The target is a CHRD domain-containing protein from Cytophagales.

Target sequence: MQKSLKKFTVLVIAALATVGMQSCEIEGPDQDDIVKYQATINSQNTVPRSTSSAQGSASLEYNKTTRMLTYNVTYQGLVPTAGHIHKAQPAWETGPVVIPFNNVGTSPITGSMQLDNELETLLRLGNLYINLHTAQYPAGEIRGQVLPVPINEP

Starting minibinder sequence: DREEELFEEFKRLARRMGLDISDEDLRKTMREMREAFRKGREEGGSSEDYDELLYEFTRYLQKKYGLDSETIEQLLVYMRFIIWRNYREELQ

Here is the predicted structure of the unmutated complex.
Amino acid sequence: MQKSLKKFTVLVIAALATVGMQSCEIEGPDQDDIVKYQATINSQNTVPRSTSSAQGSASLEYNKTTRMLTYNVTYQGLVPTAGHIHKAQPAWETGPVVIPFNNVGTSPITGSMQLDNELETLLRLGNLYINLHTAQYPAGEIRGQVLPVPINEP
Amino acid sequence: DREEELFEEFKRLARRMGLDISDEDLRKTMREMREAFRKGREEGGSSEDYDELLYEFTRYLQKKYGLDSETIEQLLVYMRFIIWRNYREELQ
Repeated sequence: MQKSLKKFTVLVIAALATVGMQSCEIEGPDQDDIVKYQATINSQNTVPRSTSSAQGSASLEYNKTTRMLTYNVTYQGLVPTAGHIHKAQPAWETGPVVIPFNNVGTSPITGSMQLDNELETLLRLGNLYINLHTAQYPAGEIRGQVLPVPINEP
Repeated sequence: DREEELFEEFKRLARRMGLDISDEDLRKTMREMREAFRKGREEGGSSEDYDELLYEFTRYLQKKYGLDSETIEQLLVYMRFIIWRNYREELQ
């Protein structure tokens, strides 16, 4: 009885270990797992509108398997006092901070966050925006909607 | 004409994304999304109403053309953004 149970247990563990090794071999980058996003960050998007001539851009990657969003935000022509990703519903309005940035006075601004289901949906539908704030424009000097990079673009 | 310029922009975007959608369907989608945006702004709409419209058009175009639903959804998210940007330019 006890020897039979040990043989069964070893077989189950070996099967799980084999499956685990197969999962590790597919951990490399997969185009189906990574969704790329971008933002063009300027005063044309701010609410209320600023008159700033500052410019920025962002590259973001979302891993659908780990739910990790990574971002790289660059800017010129301003010295931010704060910066964030916000949500807005509807997308053309303003809304609360969902990802605060660190070290905003140094370009590029980089970081990562794991998204919950709500934020993943808002990201996919274009309801997230980047906003960079200054003392002159506490509501935001430049803003950019986070939009998907088109699939199949050469 | 502002409307024609907007349509031409959507046509270029769909082409770059490899979506072979008829001019008639692109114009219909553009006009209905513009009207939904106008109503939402003037009458107080929610993002949920706009999201439902986006899903409805995505399924319609996917079914009619057999195209990739993720790519169609991305097109419609861009259309929504472009419509919003066009509205802001008209206010200046």

Every structure and binding outcome described here is a computed prediction, with no experiment behind it.

## Trial 1: Y78R

Y78R replaces a tyrosine on the binder's fourth helix. The tyrosine lies against the target's L147, P148 and P150, and hydrogen-bonds to Q38 and the backbone of P148. Once the change is made, the binder is predicted to grip the target more loosely than the starting design does.

Arginine keeps the backbone hydrogen bond and the contact with P150, but gives up Q38 and the packing against L147 and P148. The binder's M17 gains a backbone hydrogen bond to the target's N152. A flexible, charged chain probably covers this leucine and proline surface less well than a flat ring. The starting design remains the working design.

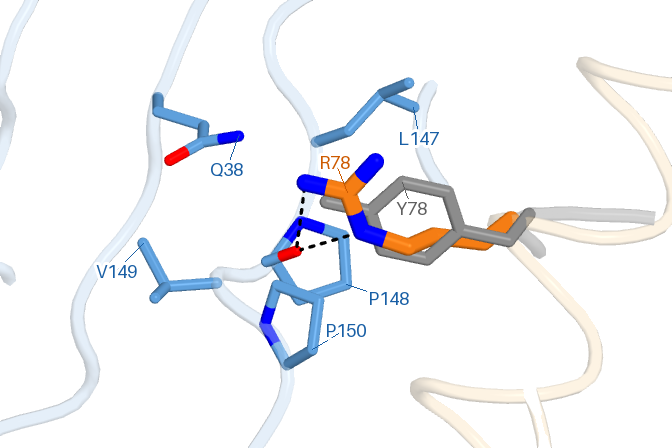
Y78R beside target residues Q38 and L147 to P150, with the old side chain gray, the new one orange and the target blue. These views use one predicted model apiece and draw its polar contacts as dashes; a bond that most other predictions lack is treated as absent in the text.

## Trial 2: E9A

E9A shortens a glutamate on the binder's first helix that has no lasting contact with the target. The predicted affinity with E9A roughly equals that of the working design.

Alanine makes no contact either, so the position seems to lie too far from the interface for its charge or length to matter much. The change is not kept.

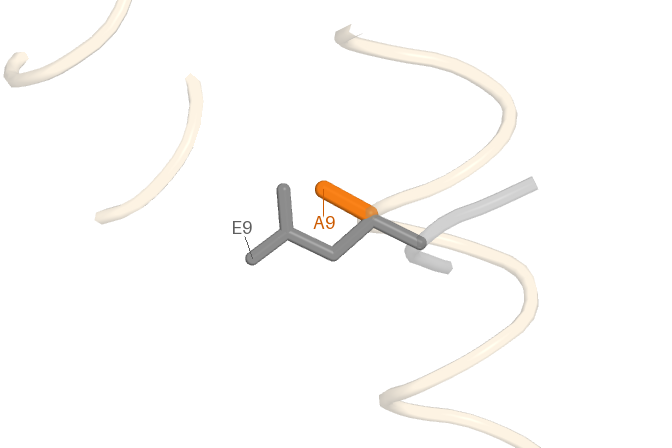
E9A on the binder, with no target residue near enough to be drawn.

## Trial 3: R41K

R41K exchanges one positive residue for another on the binder's second helix, where the arginine only grazes the target's W92. The change has little effect on modelled target engagement.

Lysine has no steady partner on the target. Elsewhere, the binder's Y50 loses its packing with W92, and its R88 loses packing with the target's R49. These contacts appear to be worth little, or to be easily compensated. The working design keeps R41.

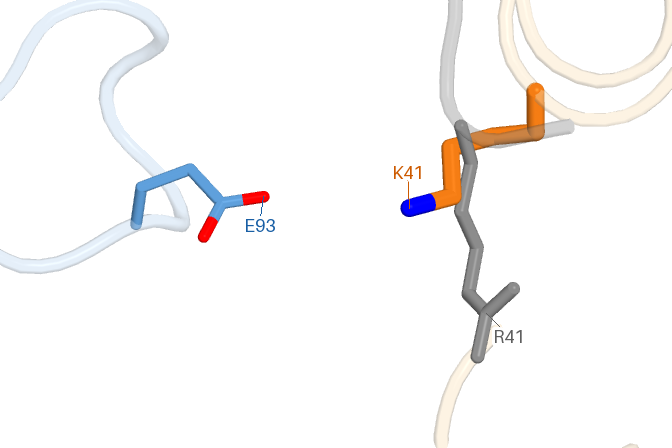
R41K near the target's E93.

## Trial 4: Y78F

Y78F removes only the hydroxyl from the binder's tyrosine, which bonds to the target's Q38 and P148 backbone while its ring covers L147, P148 and P150. With this change, the binder is expected to hold the target less tightly than the working design does.

Phenylalanine retains the ring contacts but forms neither hydrogen bond. The binder also shifts on the target, and its R88 no longer rests against the target's R49. A ring alone is apparently not enough, and the hydroxyl likely helps fix the binder's position. Y78 stays.

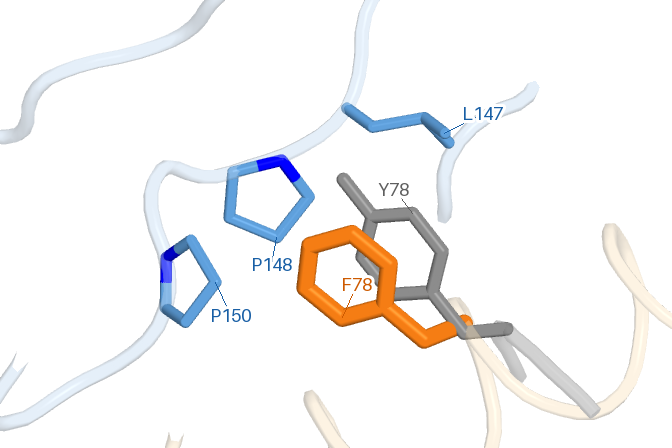
Y78F with the target's L147, P148 and P150, the old binder overlaid on the new pose.

## Trial 5: W84L

W84L puts a smaller hydrophobic residue on the binder's fourth helix, in place of a tryptophan that lies against the target's N45 and W92. The computed affinity with W84L trails that of the working design.

Leucine still touches W92 but no longer reaches N45. The broad indole ring probably matters because it spans the gap between a target helix and the W92 loop, which leucine is too small to do. The tryptophan is retained.

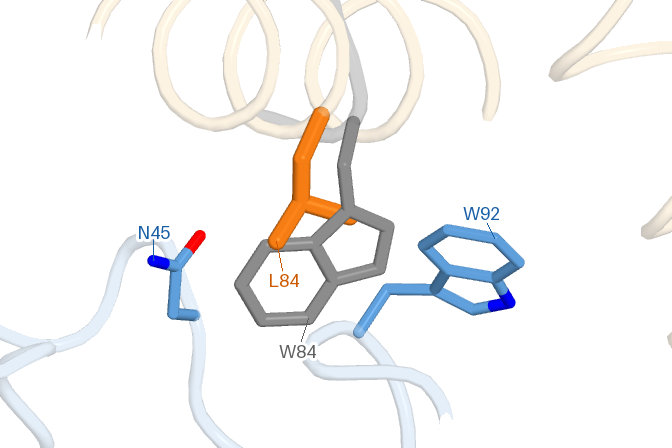
W84L with the target's N45 and W92, the old binder overlaid on the new pose.

## Trial 6: R41E

R41E reverses the charge of the binder arginine that brushes the target's W92. Predicted target engagement is comparable to that of the working design.

Glutamate touches W92 just as lightly, and the binder's R80 gains a contact with that same tryptophan. Since arginine, lysine and glutamate all fare alike, charge at this edge position seems to count for little. The change is not adopted.

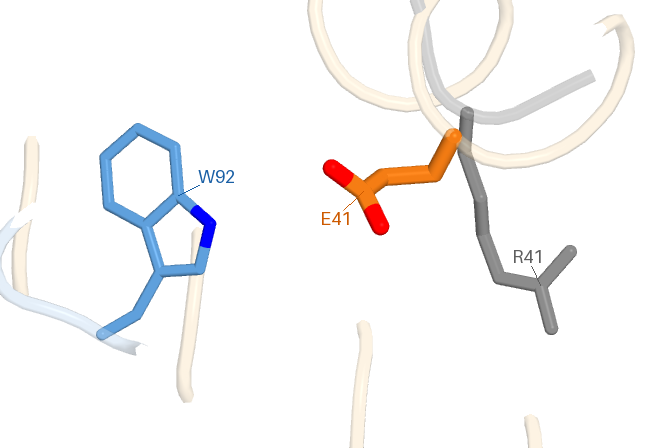
R41E beside the target's W92, the old binder overlaid on the new pose.

## Trial 7: Y55K

Y55K replaces a tyrosine on the binder's third helix that hydrogen-bonds to the target's R124 and leans on L125. Once this change is made, the binder is predicted to grip the target more tightly than the working design does.

Lysine makes no steady contact with the target. The binder's R80 comes to rest against the target's W92, while the salt bridge from binder R16 to target E153 is lost. These contacts do not explain the gain, particularly as the same R80 contact appears with R41E to no benefit. One possibility is that removing the bulky ring lets neighboring side chains settle better around L125. Y55K is carried into the working design.

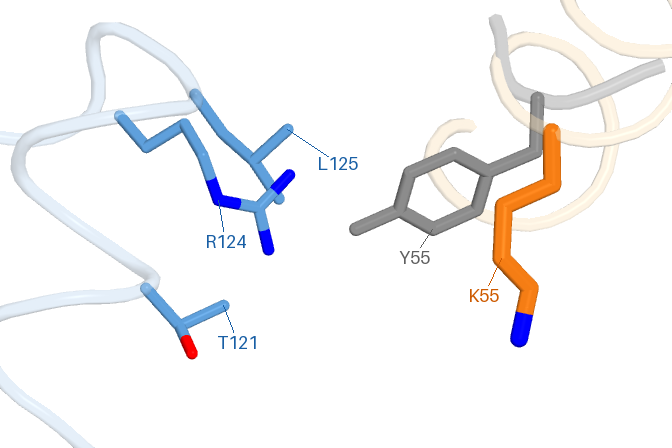
Y55K near the target's T121, R124 and L125.

## Trial 8: E70K

E70K reverses the charge of a glutamate on the binder's fourth helix that forms a salt bridge with the target's K64. The expected affinity is about the same as that of the working design, which now contains Y55K.

The new lysine sits near K64, turning an attraction into a pairing of like charges. Meanwhile, the binder's Q74 and R88 gain hydrogen bonds to the target backbone at I151 and N45, respectively. Those bonds may offset the loss, or the bridge may be weak to begin with, as solvent-exposed ones often are. E70 is kept.

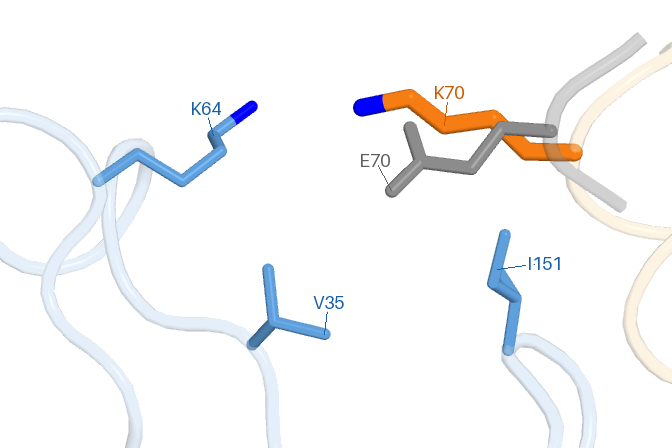
E70K among the target's V35, K64 and I151.

## Trial 9: V77P

V77P places proline in the middle of the binder's fourth helix, where valine nestles against the target's L125. Modelled target engagement is greatly reduced relative to the working design.

Proline touches the target's P148 instead of L125, and the binder changes position. Its F37, S47 and E73 lose their packing with the target's W92, Q89 and R124, respectively, although its R16 picks up P150 and a salt bridge with E153. Proline lacks the amide hydrogen needed for helical hydrogen bonding, so it likely distorts the helix that carries most of the interface. The working design retains V77.

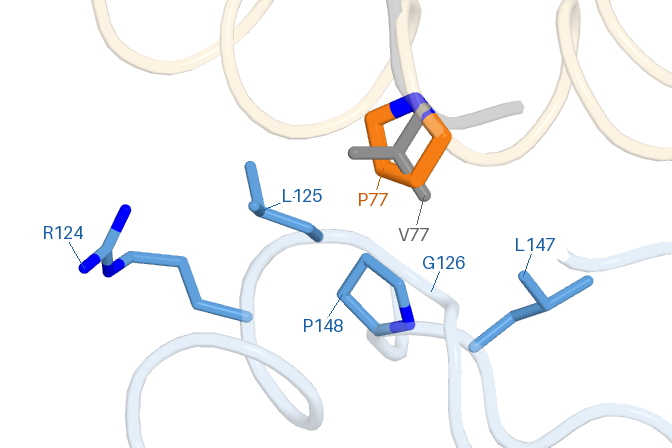
V77P with the target's R124, L125, G126, L147 and P148.

## Trial 10: L54M

L54M changes a leucine on the binder's third helix that makes only glancing contact with the target's L125. With methionine there, the binder is expected to hold the target about as tightly as the working design does.

Methionine likewise only skims L125. The two side chains are hydrophobic and similar in volume, and probably fill the same space. The change is set aside.

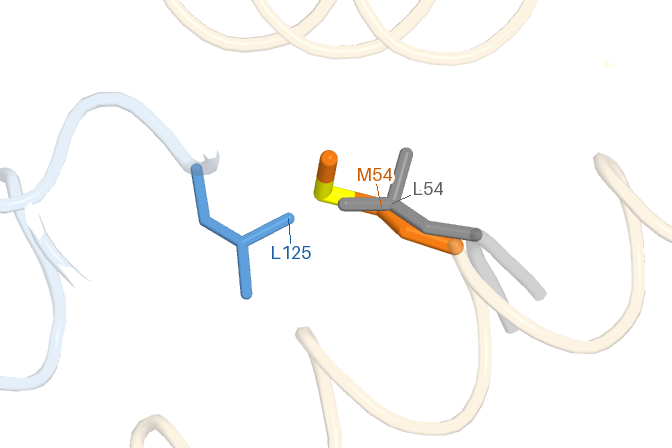
L54M next to the target's L125.

## Trial 11: R80K

R80K alters an arginine on the binder's fourth helix that lies against the target's W92 and hydrogen-bonds to N127 and the backbone of L125. The predicted affinity conferred by R80K exceeds that of the working design.

Lysine keeps both hydrogen-bond partners and drops the W92 contact. No new contact accounts for the gain, but a compact ammonium group may fit between these acceptors more easily than arginine's wide guanidinium group. R80K joins Y55K in the working design.

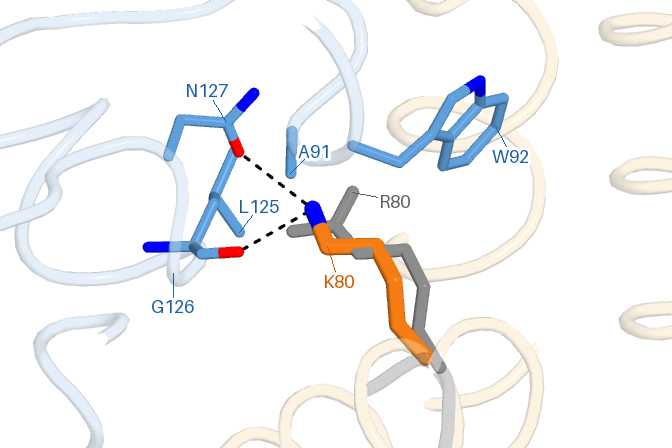
R80K with the target's A91, W92, L125, G126 and N127.

## Trial 12: Y78S

Y78S substitutes a small polar residue for the binder tyrosine that covers the target's L147, P148 and P150 and bonds to Q38 and the P148 backbone. Computed target engagement falls below that of the working design.

Serine makes no lasting contact, and the binder shifts. Its W84 gains the target's A91, and its R88 gains a hydrogen bond to N45 while losing the one to the T46 backbone. Serine has a hydroxyl but is presumably too short to deliver it. Taken with arginine and phenylalanine, this suggests that the site needs both the ring and the hydrogen-bonding group at its tip. Y78 stays.

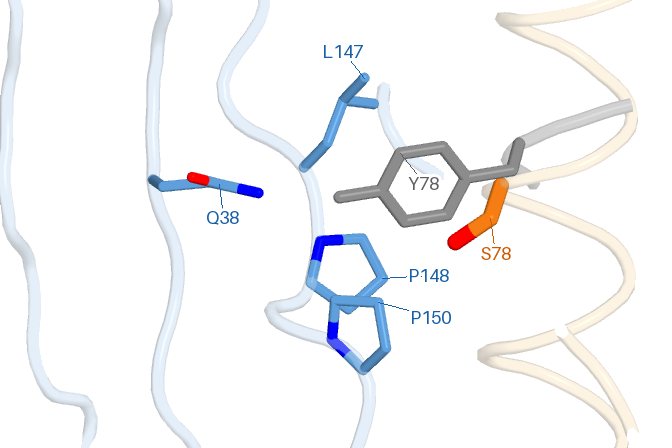
Y78S with the target's Q38, L147, P148 and P150.

## Trial 13: V77L

V77L adds one carbon to the binder side chain that sits against the target's L125. Once this change is made, the binder is predicted to grip the target far more loosely than the working design does.

Leucine reaches G126, L147 and P148 as well as L125, and the binder's F81 and R85 gain packing with the target's A91 and Q44, respectively. However, binder E73 loses both its salt bridge and its packing with target R124, and binder Y78 loses its packing with P148. The longer side chain probably overfills a snug site and pushes its neighbors off their partners, so touching more of the target does not mean fitting it better. Valine is retained.

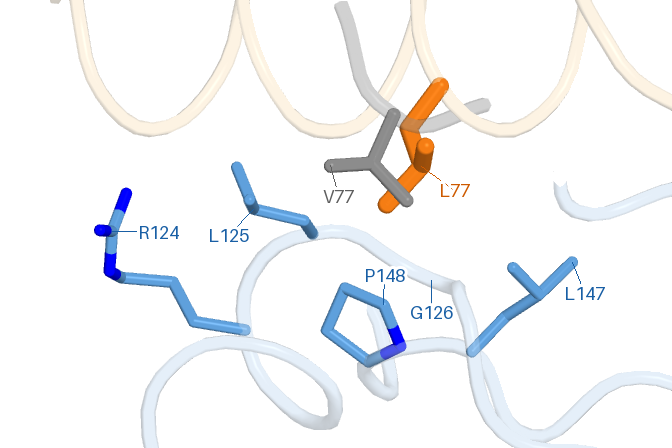
V77L with the target's R124, L125, G126, L147 and P148.

## Trial 14: E70Q

E70Q neutralizes the binder glutamate that pairs with the target's K64, while keeping its shape. The modelled affinity is close to that of the working design.

Glutamine forms no salt bridge and lies only loosely against the target's V35, K64 and I151. Negative, neutral and positive residues have now all fared similarly here, which suggests that the bridge contributes little. The change is not kept.

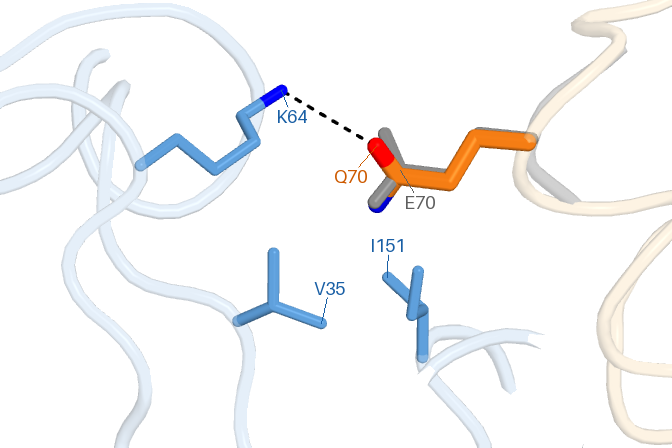
E70Q among the target's V35, K64 and I151.

## Trial 15: R88Q

R88Q replaces an arginine near the end of the binder's fourth helix. It hydrogen-bonds to the target backbone at Q44, N45 and T46, and sits close to the like-charged R49. Predicted target engagement is comparable to that of the working design.

Glutamine only brushes Q44 and N45. Elsewhere, the binder's R41 settles against the target's W92, and its D51 gains a hydrogen bond to N127. These new contacts, along with relief from repulsion by R49, may balance the lost backbone bonds. R88 is retained.

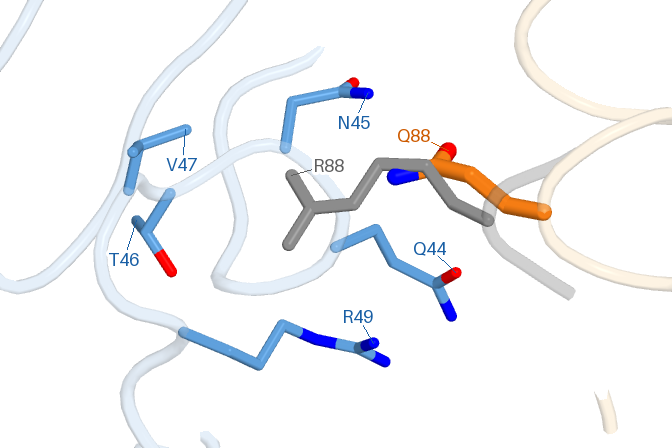
R88Q with the target's Q44, N45, T46, V47 and R49.

## The resulting design

The best design overall carries Y55K+R80K. It is predicted to bind far better than the starting design, and its interface is modelled with confidence.

Final sequence: DREEELFEEFKRLARRMGLDISDEDLRKTMREMREAFRKGREEGGSSEDYDELLKEFTRYLQKKYGLDSETIEQLLVYMKFIIWRNYREELQ

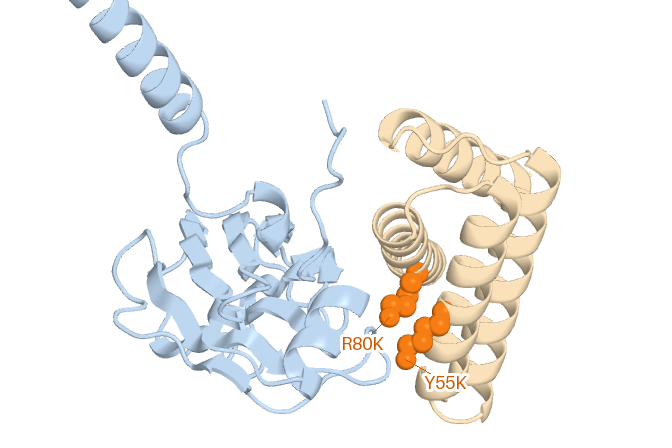
The whole final complex, with the target pale blue, the binder pale orange and the side chains of Y55K+R80K as orange spheres.

## What this target wants

The predictions favor a binder whose fourth helix carries the interface through positions 77, 78, 80 and 84. Position 77 does best with a compact valine against the target's L125. Position 78 prefers tyrosine, whose ring covers L147, P148 and P150 while it hydrogen-bonds to Q38 and the P148 backbone. Lysine is favored over arginine at 80, for bonding to N127 and the L125 backbone, and tryptophan over leucine at 84, for spanning N45 and W92. On the third helix, lysine is favored over tyrosine at 55, although it makes no steady target contact.

Binder E73 against target R124, and binder F81 against target Q145 and L147, also belong to the modelled interface, but neither is varied here. The changes tried at binder positions 9, 41, 54, 70 and 88 make little predicted difference, so tuning charge at the rim offers little. The predictions argue most strongly against proline or the larger leucine at 77, and also against giving up the ring or hydroxyl at 78 or shrinking the side chain at 84.